# Substitutions in a minibinder against UPF0102 protein A3A66_01450

The target is UPF0102 protein A3A66_01450, from the unclassified Microgenomates group.

Target sequence: MKFVSSQQLPPKKLGDQGEVAARRLLENKGYRFLTGNFRTKFGEIDLIFQDREELVFVEVKARTKSEQGLPEEAVNRYKLATIERVAEFFMREHPQLPQLGRIDVVAIEEDTGQVRHLVNVTG

Starting binder: DEDEDELDEDSDRAILRRLVRIARRARNSRDFKNQVRKLDIPRSRFIRMFRVLHRRLKENPDDSRLRFRLDVIRRVLKFFGTFALRFLPR

Folding the sequences together gives this model.
């Protein structure tokens, strides 16, 4: 069954490299990749995985030098609400997948390439 | 009835009975959340309960008691950041 295809992103964008790193990290943890760049009229989700009996909706957040300070991995509440709305749309279109979902964040420091995975950021 | 809630350990069945009682007696959503938090039950237990009840509802889709209980668990899971569609299969 084909999941909703993501829009193509230019391969040269820095965001593409971050999403590749995030995907590798999560696949190494045993999550099953389902799709990327899932877009609706309400918004988009960067990566979608399955972790056992949950769908995992991932926001990939790149941090630049201009964002320096204490690490901030949080996604603002409006963005989280958008992700959940889009996630519900995905779940309705795939009733064969797990019926529980959560939101994770993968934060990437662009100057070092360090990748961190924040599990269940709305919990 | 209240004595059973205090005597029951971490069995999913006993926890479910306490949740149903809370859902019936809570004055509003905030009150419901506060009472559920006092149970100090980890998220993983509610996930297990959801999977069990969801499977049973699929096997018996007209069971309104299972549907109510599943909805209670879904509301609890939302407090933990775990969401489910209200539009569940029958």
């Amino acid at each position: 069954m084909k999941f909703v295809s993501s829009q193509q992103l230019p391969p040269k964008k820095l965001g593409d490299q971050g999403e590749v790193a995030a995907r590798r990290l999560l696949e190494n943890k045993g999550y099953r990749f389902l799709t990327g760049n899932f877009r609706t009229k309400f918004g988009e989700i960067d990566l979608i995985f399955q972790d056992r009996e949950e769908l995992v909706f991932v926001e990939v957040k790149a941090r630049t030098k201009s964002e320096q300070g204490l690490p901030e991995e949080a996604v603002n509440r409006y963005k989280l609400a958008t992700i959940e709305r889009v996630a519900e749309f995905f779940m309705r279109e795939h009733p064969q997948l797990p019926q529980l979902g959560r939101i994770d964040v993968v934060a990437i420091e662009e100057d070092t390439g360090q990748v961190r995975h924040l599990v269940n950021v709305t919990g | 009835d209240e004595d059973e809630d205090e005597l029951d350990e971490d069995s999913d069945r006993a926890i479910l009975r306490r949740l149903v009682r809370i859902a019936r007696r809570a004055r509003n959503s905030r009150d419901f959340k506060n009472q559920v938090r006092k149970l100090d039950i980890p998220r993983s237990r509610f996930i297990r309960m959801f999977r069990v009840l969801h499977r049973r509802l699929k096997e018996n889709p007209d069971d309104s008691r299972l549907r109510f209980r599943l909805d209670v668990i879904r509301r609890v899971l939302k407090f933990f950041g775990t969401f489910a569609l209200r539009f569940l299969p029958r």

Every complex described here is a model, and every binding outcome is a prediction rather than a measurement.

## Step 1: phenylalanine 80 to tryptophan, phenylalanine 83 to alanine

The binder's Phe80, in helix 4, makes a backbone hydrogen bond to target Asn120. Its loop residue Phe83 rests against target Phe57, Glu84, Ala87, Met91, Gly101, Arg102 and Ile103, and pairs its backbone with Gly101. Predicted binding is greatly reduced, and the starting design remains the parent, the best design so far. The variant cannot be placed reliably on the target. Alanine probably leaves a hydrophobic pocket empty, although the bulkier tryptophan may contribute.

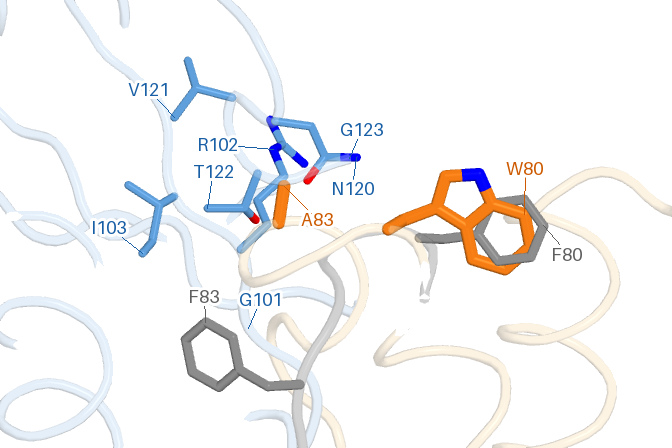
Positions 80 and 83, overlaid on the parent's pose near target Gly101–Ile103 and Asn120–Gly123, with old side chains gray, new ones orange and target residues blue. Dashes in these pictures mark polar contacts in a single prediction; the text counts only contacts that most of the models share.

## Step 2: phenylalanine 83 to tyrosine

This substitution adds a hydroxyl to the binder's pocket-filling ring. Predicted binding is essentially unchanged, so the parent stays. Tyr83 hydrogen-bonds to target Glu84 and Thr122 but loses contact with Phe57, Ala87, Met91 and Arg102. The polar gains may simply offset the lost packing.

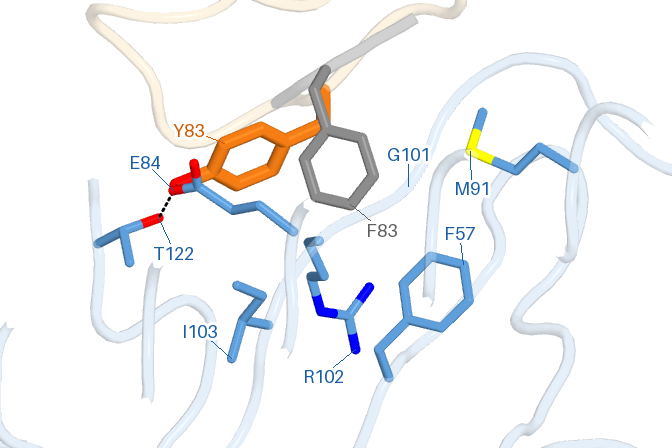
Phenylalanine 83 to tyrosine, with target Phe57, Glu84, Met91, Gly101–Ile103 and Thr122.

## Step 3: threonine 82 to valine, leucine 85 to valine

In the binder's loop, Thr82 touches target Leu100, while Leu85 lies against target Glu88, Met91 and Arg92. The variant is expected to be a stronger binder and becomes the parent. Val82 meets Leu100 with a wholly nonpolar side chain. Val85 trades Glu88 for target Gln99, forming a backbone hydrogen bond there. Both valines favor an extended chain, which may suit backbone pairing, but their contributions cannot be separated.

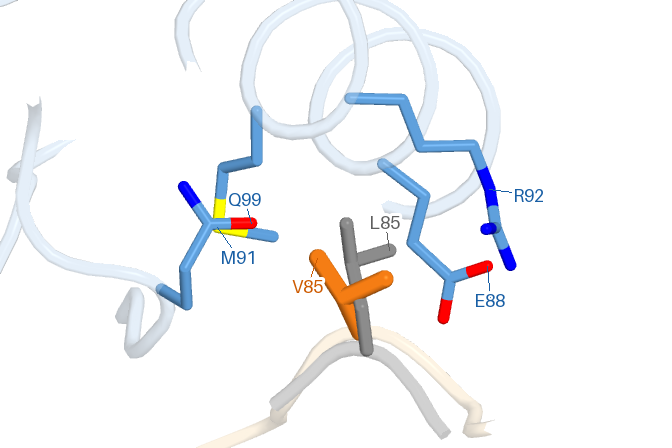
Leucine 85 to valine, with target Glu88, Met91, Arg92 and Gln99.

## Step 4: isoleucine 47 to glycine, histidine 54 to tyrosine

Both binder residues lie in helix 3, Ile47 contacting target Glu53, Glu54 and Leu100, and His54 contacting target Gln99. Predicted binding is improved, and both substitutions carry forward. Gly47 only grazes Leu100, Tyr54 keeps the Gln99 contact, and binder Arg51 loses a salt bridge to target Glu53. These contacts do not explain the gain.

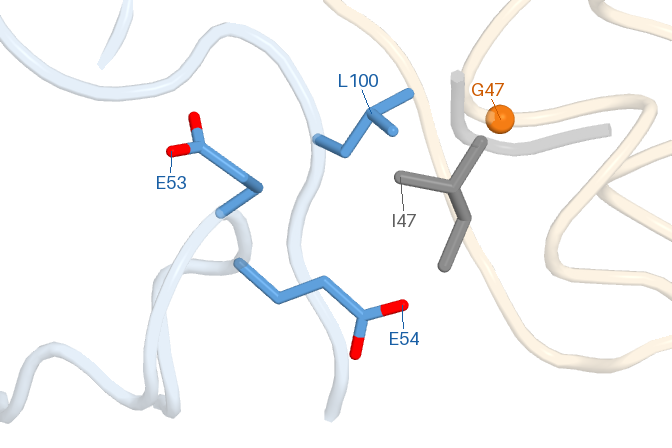
Isoleucine 47 to glycine, with target Glu53, Glu54 and Leu100.

## Step 5: glutamate 2 to tyrosine

Glu2, near the binder's amino terminus, has no lasting target contact. The variant scores level with the parent and is set aside. Tyrosine also stays clear of the interface, which probably explains the indifference.

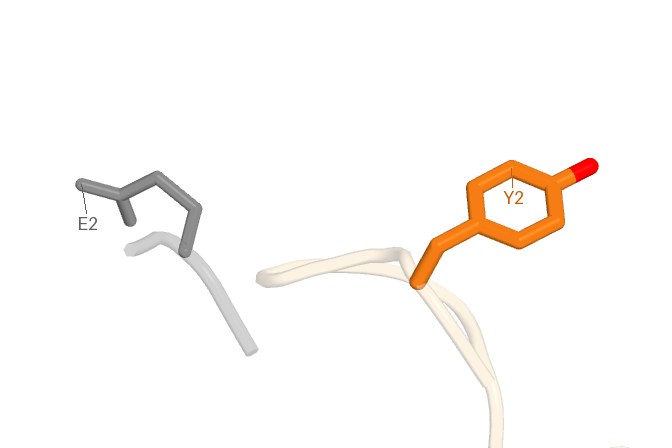
Glutamate 2 to tyrosine, with the parent overlaid on the new pose and no target residue nearby.

## Step 6: arginine 74 to histidine

Binder Arg74, in helix 4, just reaches target Glu88. The substitution is expected to reduce affinity and is dropped. His74 makes no stable contact, and binder Val85 no longer packs against target Gln99. A long, positive side chain may attract the glutamate even without close contact.

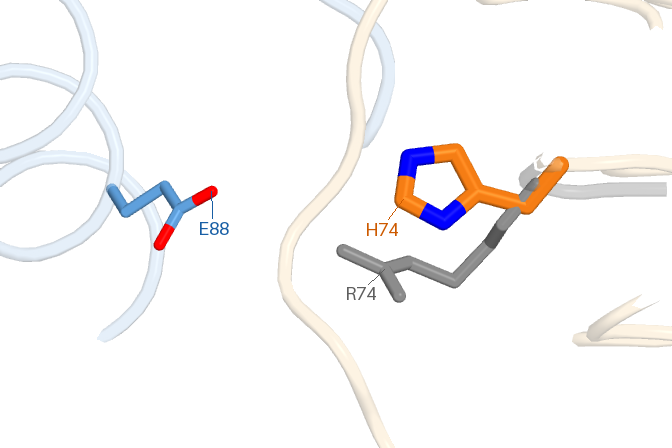
Arginine 74 to histidine, with target Glu88.

## Step 7: glycine 47 to alanine, glutamate 59 to alanine

In binder helix 3, Gly47 brushes target Leu100 and Glu59 has no regular partner. Predicted binding holds steady, and the parent is retained. The alanines leave these contacts as they were, suggesting that an extra methyl fits at 47 but adds little.

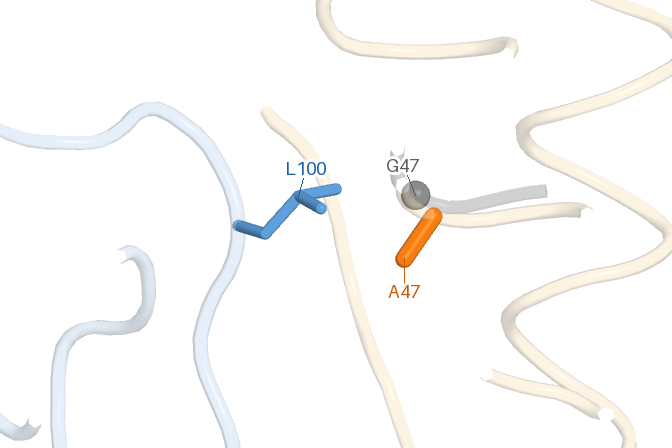
Glycine 47 to alanine, with target Leu100.

## Step 8: phenylalanine 50 to histidine, lysine 78 to histidine

Binder Phe50, in helix 3, covers target Leu100, and Lys78, in helix 4, forms a salt bridge with target Glu84. The pair scores below the parent and is discarded. His50 still touches Leu100, His78 offers Glu84 only a hydrogen bond, and binder Tyr54 leaves target Gln99. Either a polar ring against leucine or the lost charge could be responsible.

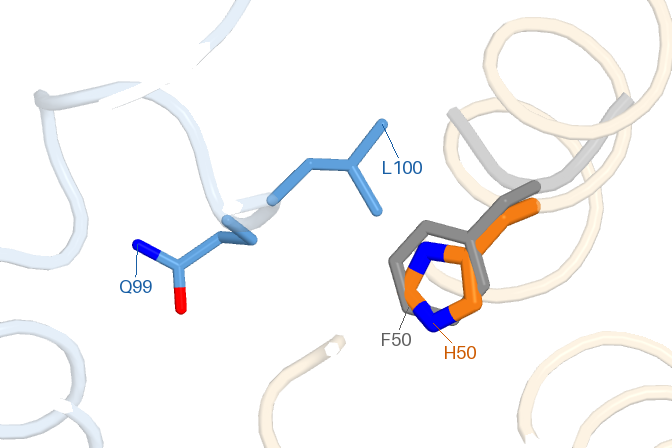
Phenylalanine 50 to histidine, with target Gln99 and Leu100.

## Step 9: glycine 81 to threonine, arginine 86 to tyrosine

In the binder's loop, Gly81 makes a backbone hydrogen bond to target Thr122, and Arg86 skims target Arg92. The result is a predicted loss, so neither substitution is kept. Tyr86 remains peripheral, while Thr81 lacks the hydrogen bond and binder Phe83 loses target Met91. A side chain at 81 may push the loop away, though this pair does not isolate that effect.

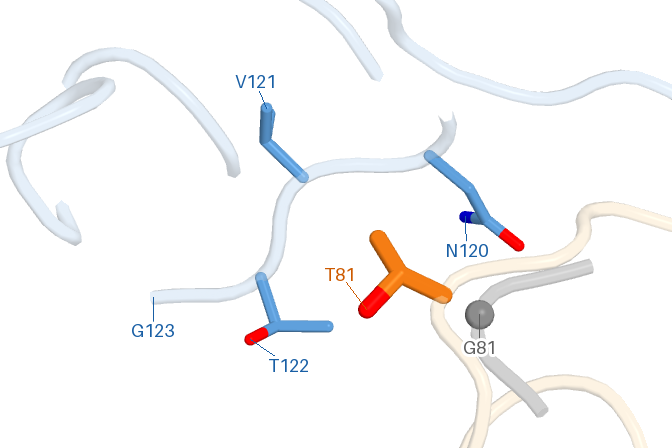
Glycine 81 to threonine, with target Asn120–Gly123.

## Step 10: valine 85 to isoleucine, leucine 88 to proline

Binder Val85 packs and pairs its backbone with target Gln99, and binder Leu88 leans on target Arg92. Predicted binding is about the same, and the parent stands. Ile85 keeps Gln99 and adds target Met91 and Arg92, while Pro88 largely withdraws from Arg92. The two effects may cancel.

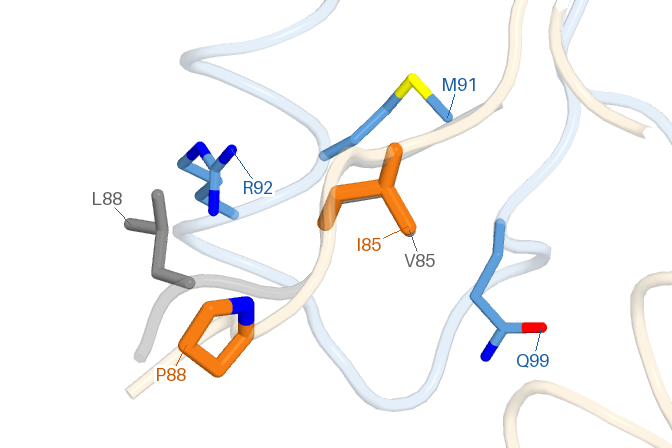
Valine 85 to isoleucine and leucine 88 to proline, with target Met91, Arg92 and Gln99.

## Step 11: phenylalanine 83 to methionine, alanine 84 to methionine

Binder Phe83 fills the pocket, and its neighbor Ala84 lightly touches target Gln99 and Leu100. This variant is expected to be a much weaker binder and is dropped. Met83 keeps the pocket contacts except target Met91, Met84 presses on Leu100, and binder Lys78 loses its salt bridge. Added bulk at 84 might strain the loop, but the contacts do not account for so large a loss.

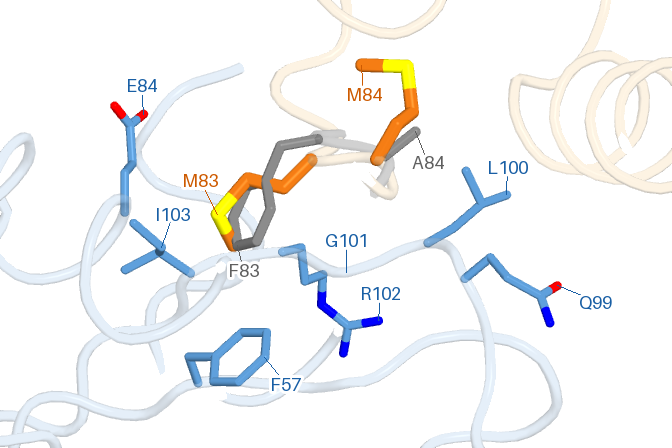
Methionines replacing binder Phe83 and Ala84, with target Phe57, Glu84 and Gln99–Ile103.

## Step 12: glycine 81 to tyrosine

Here binder Gly81, hydrogen-bonded to target Thr122, changes alone. Predicted binding is sharply reduced, and glycine stays. Tyr81 packs against Thr122, but the backbone bond is gone. Together with step 9, this suggests that the loop needs glycine's small size or conformational freedom.

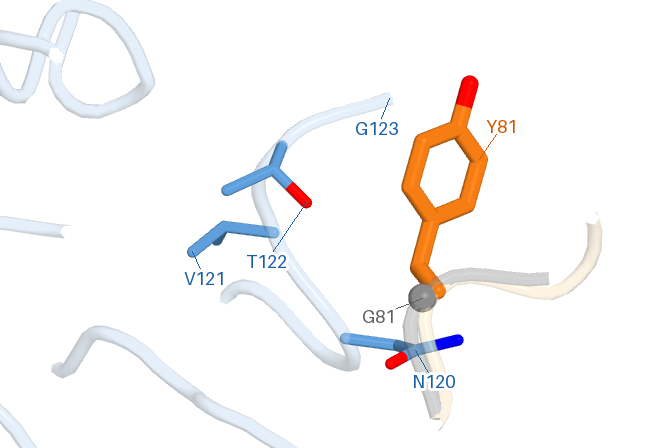
Glycine 81 to tyrosine, with target Asn120–Gly123.

## Step 13: valine 82 to threonine, phenylalanine 83 to methionine

Binder Val82 sits against target Leu100, beside Phe83 in the pocket. The variant scores about even with the parent, which is kept. Thr82 retains Leu100, Met83 makes the same contacts as in step 11, and the Lys78 salt bridge again disappears. Methionine can thus be tolerated at 83, pointing to the binder's Met84, alone or in combination, as the likelier cause of that earlier loss.

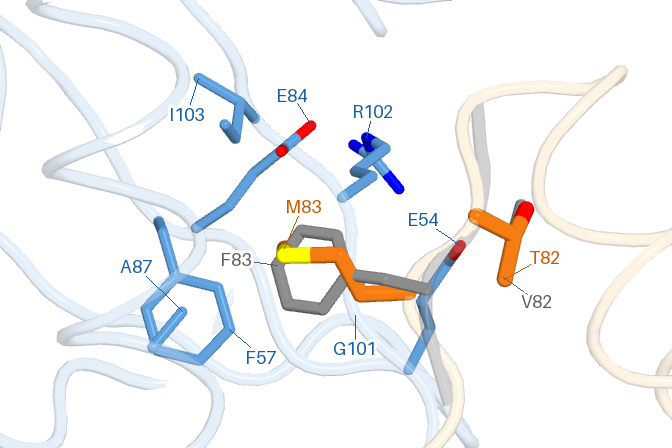
Valine 82 to threonine and phenylalanine 83 to methionine, with target Glu54, Phe57, Glu84, Ala87 and Gly101–Ile103.

## Step 14: phenylalanine 50 to valine

The binder's Phe50 ring lies on target Leu100. No clear change in affinity is predicted, and the parent continues. Val50 hardly reaches Leu100, but binder Leu77 now packs there. Binder Arg74 gains a salt bridge to target Glu88 as Lys78 loses its own. The interface appears to compensate by shifting.

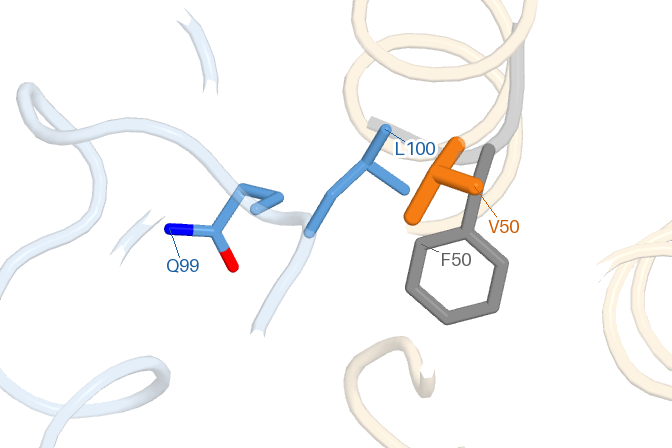
Phenylalanine 50 to valine, with the parent overlaid on the new pose beside target Gln99 and Leu100.

## Step 15: leucine 66 to isoleucine, phenylalanine 80 to tyrosine

In binder helix 4, Leu66 has no persistent target contact, and Phe80 bonds through its backbone to target Asn120. Predicted binding is unchanged, and neither substitution is adopted. Ile66 stays off the interface and Tyr80 preserves the bond, presumably because it does not involve the ring.

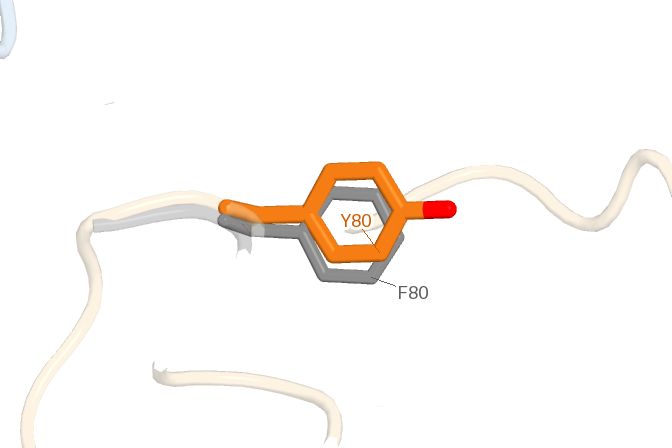
Phenylalanine 80 to tyrosine, with no target residue close enough to draw.

## Step 16: asparagine 34 to arginine

Asn34 sits in binder helix 2, without a steady target partner. The variant scores alongside the parent and is not kept. Arg34 finds no partner either, so its charge probably has little to act on.

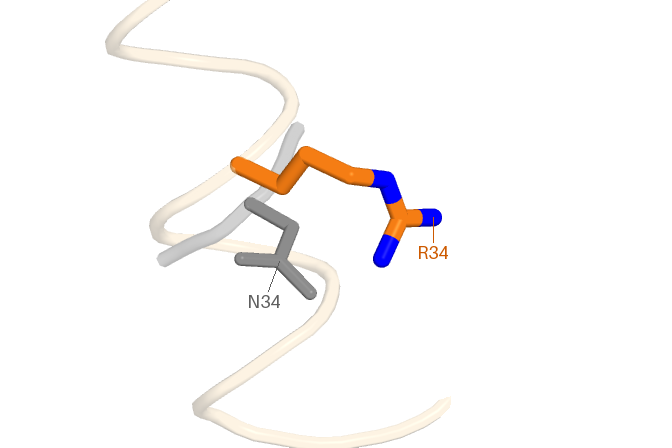
Asparagine 34 to arginine, with no target residue nearby.

## Step 17: phenylalanine 83 to isoleucine

Binder Phe83 spans the pocket from target Phe57 to Met91 and Ile103. The substitution is expected to enhance affinity, giving a new parent. Ile83 keeps target Glu84, Met91, Ile103 and the Gly101 backbone bond, adds Glu88, and gives up Phe57, Ala87 and Arg102. Binder Val85 regains target Met91, and binder Arg43 no longer sits near the like charge of target Arg102. A compact, beta-branched side chain may seat the loop better than a ring or flexible methionine does.

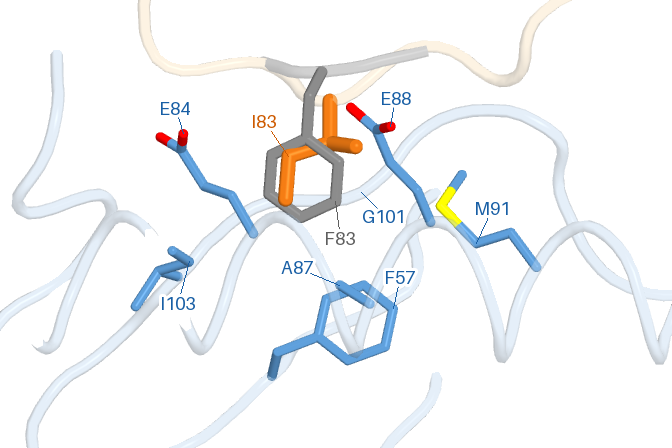
Phenylalanine 83 to isoleucine, with target Phe57, Glu84, Ala87, Glu88, Met91, Gly101 and Ile103.

## Step 18: arginine 43 to tyrosine, arginine 74 to alanine

Binder Arg43, in helix 3, forms a salt bridge with target Glu54, and Arg74 lies at the edge of target Glu88. The variant scores below the parent and is discarded. Neither replacement holds a target contact, and binder Ile83 loses Glu88. Removing positive charge near two glutamates is a plausible cause, though the share of each substitution is unknown.

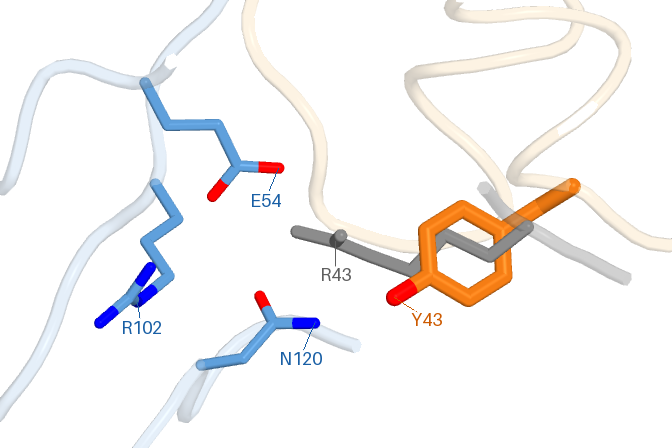
Arginine 43 to tyrosine, with target Glu54, Arg102 and Asn120.

## The resulting design

The best design comes from step 17 and carries Gly47, Tyr54, Val82, Ile83 and Val85. It is predicted to bind far better than the starting design, with a confidently modeled interface.

Final binder: DEDEDELDEDSDRAILRRLVRIARRARNSRDFKNQVRKLDIPRSRFGRMFRVLYRRLKENPDDSRLRFRLDVIRRVLKFFGVIAVRFLPR

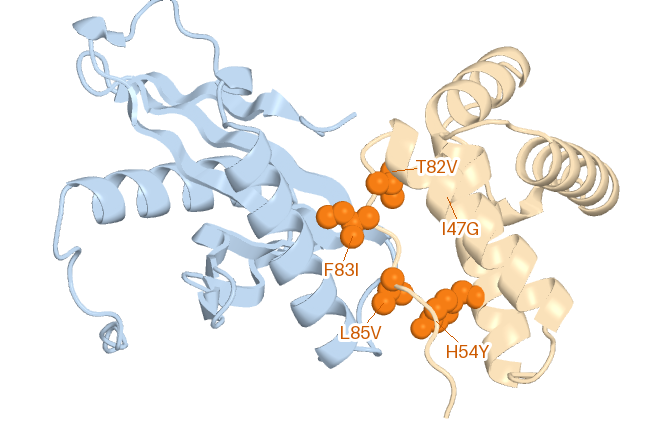
The final complex, with the target pale blue, the binder pale orange and side chains that differ from the start as orange spheres.

## What this target wants

The predictions favor a binder segment, residues 80 to 85, fastened by backbone hydrogen bonds: Phe80 to target Asn120, Gly81 to Thr122, Ile83 to Gly101 and Val85 to Gln99. They favor glycine at 81 and a hydrophobic side chain at 83, with isoleucine the best of those tried against target Met91 and Ile103. Beta-branched residues suit 82 and 85, and alanine suits 84.

Around this core, binder Phe50 covers target Leu100, though valine is tolerated, and Tyr54 meets target Gln99. The models also favor retaining binder Arg43, Arg74 and Lys78 opposite target Glu54, Glu88 and Glu84, respectively, although the Lys78 salt bridge can lapse without a predicted loss.

The predictions argue against a side chain at 81 and against removing those positive charges. Less certainly, because the substitutions came in pairs, they disfavor alanine at 83 and bulk at 84.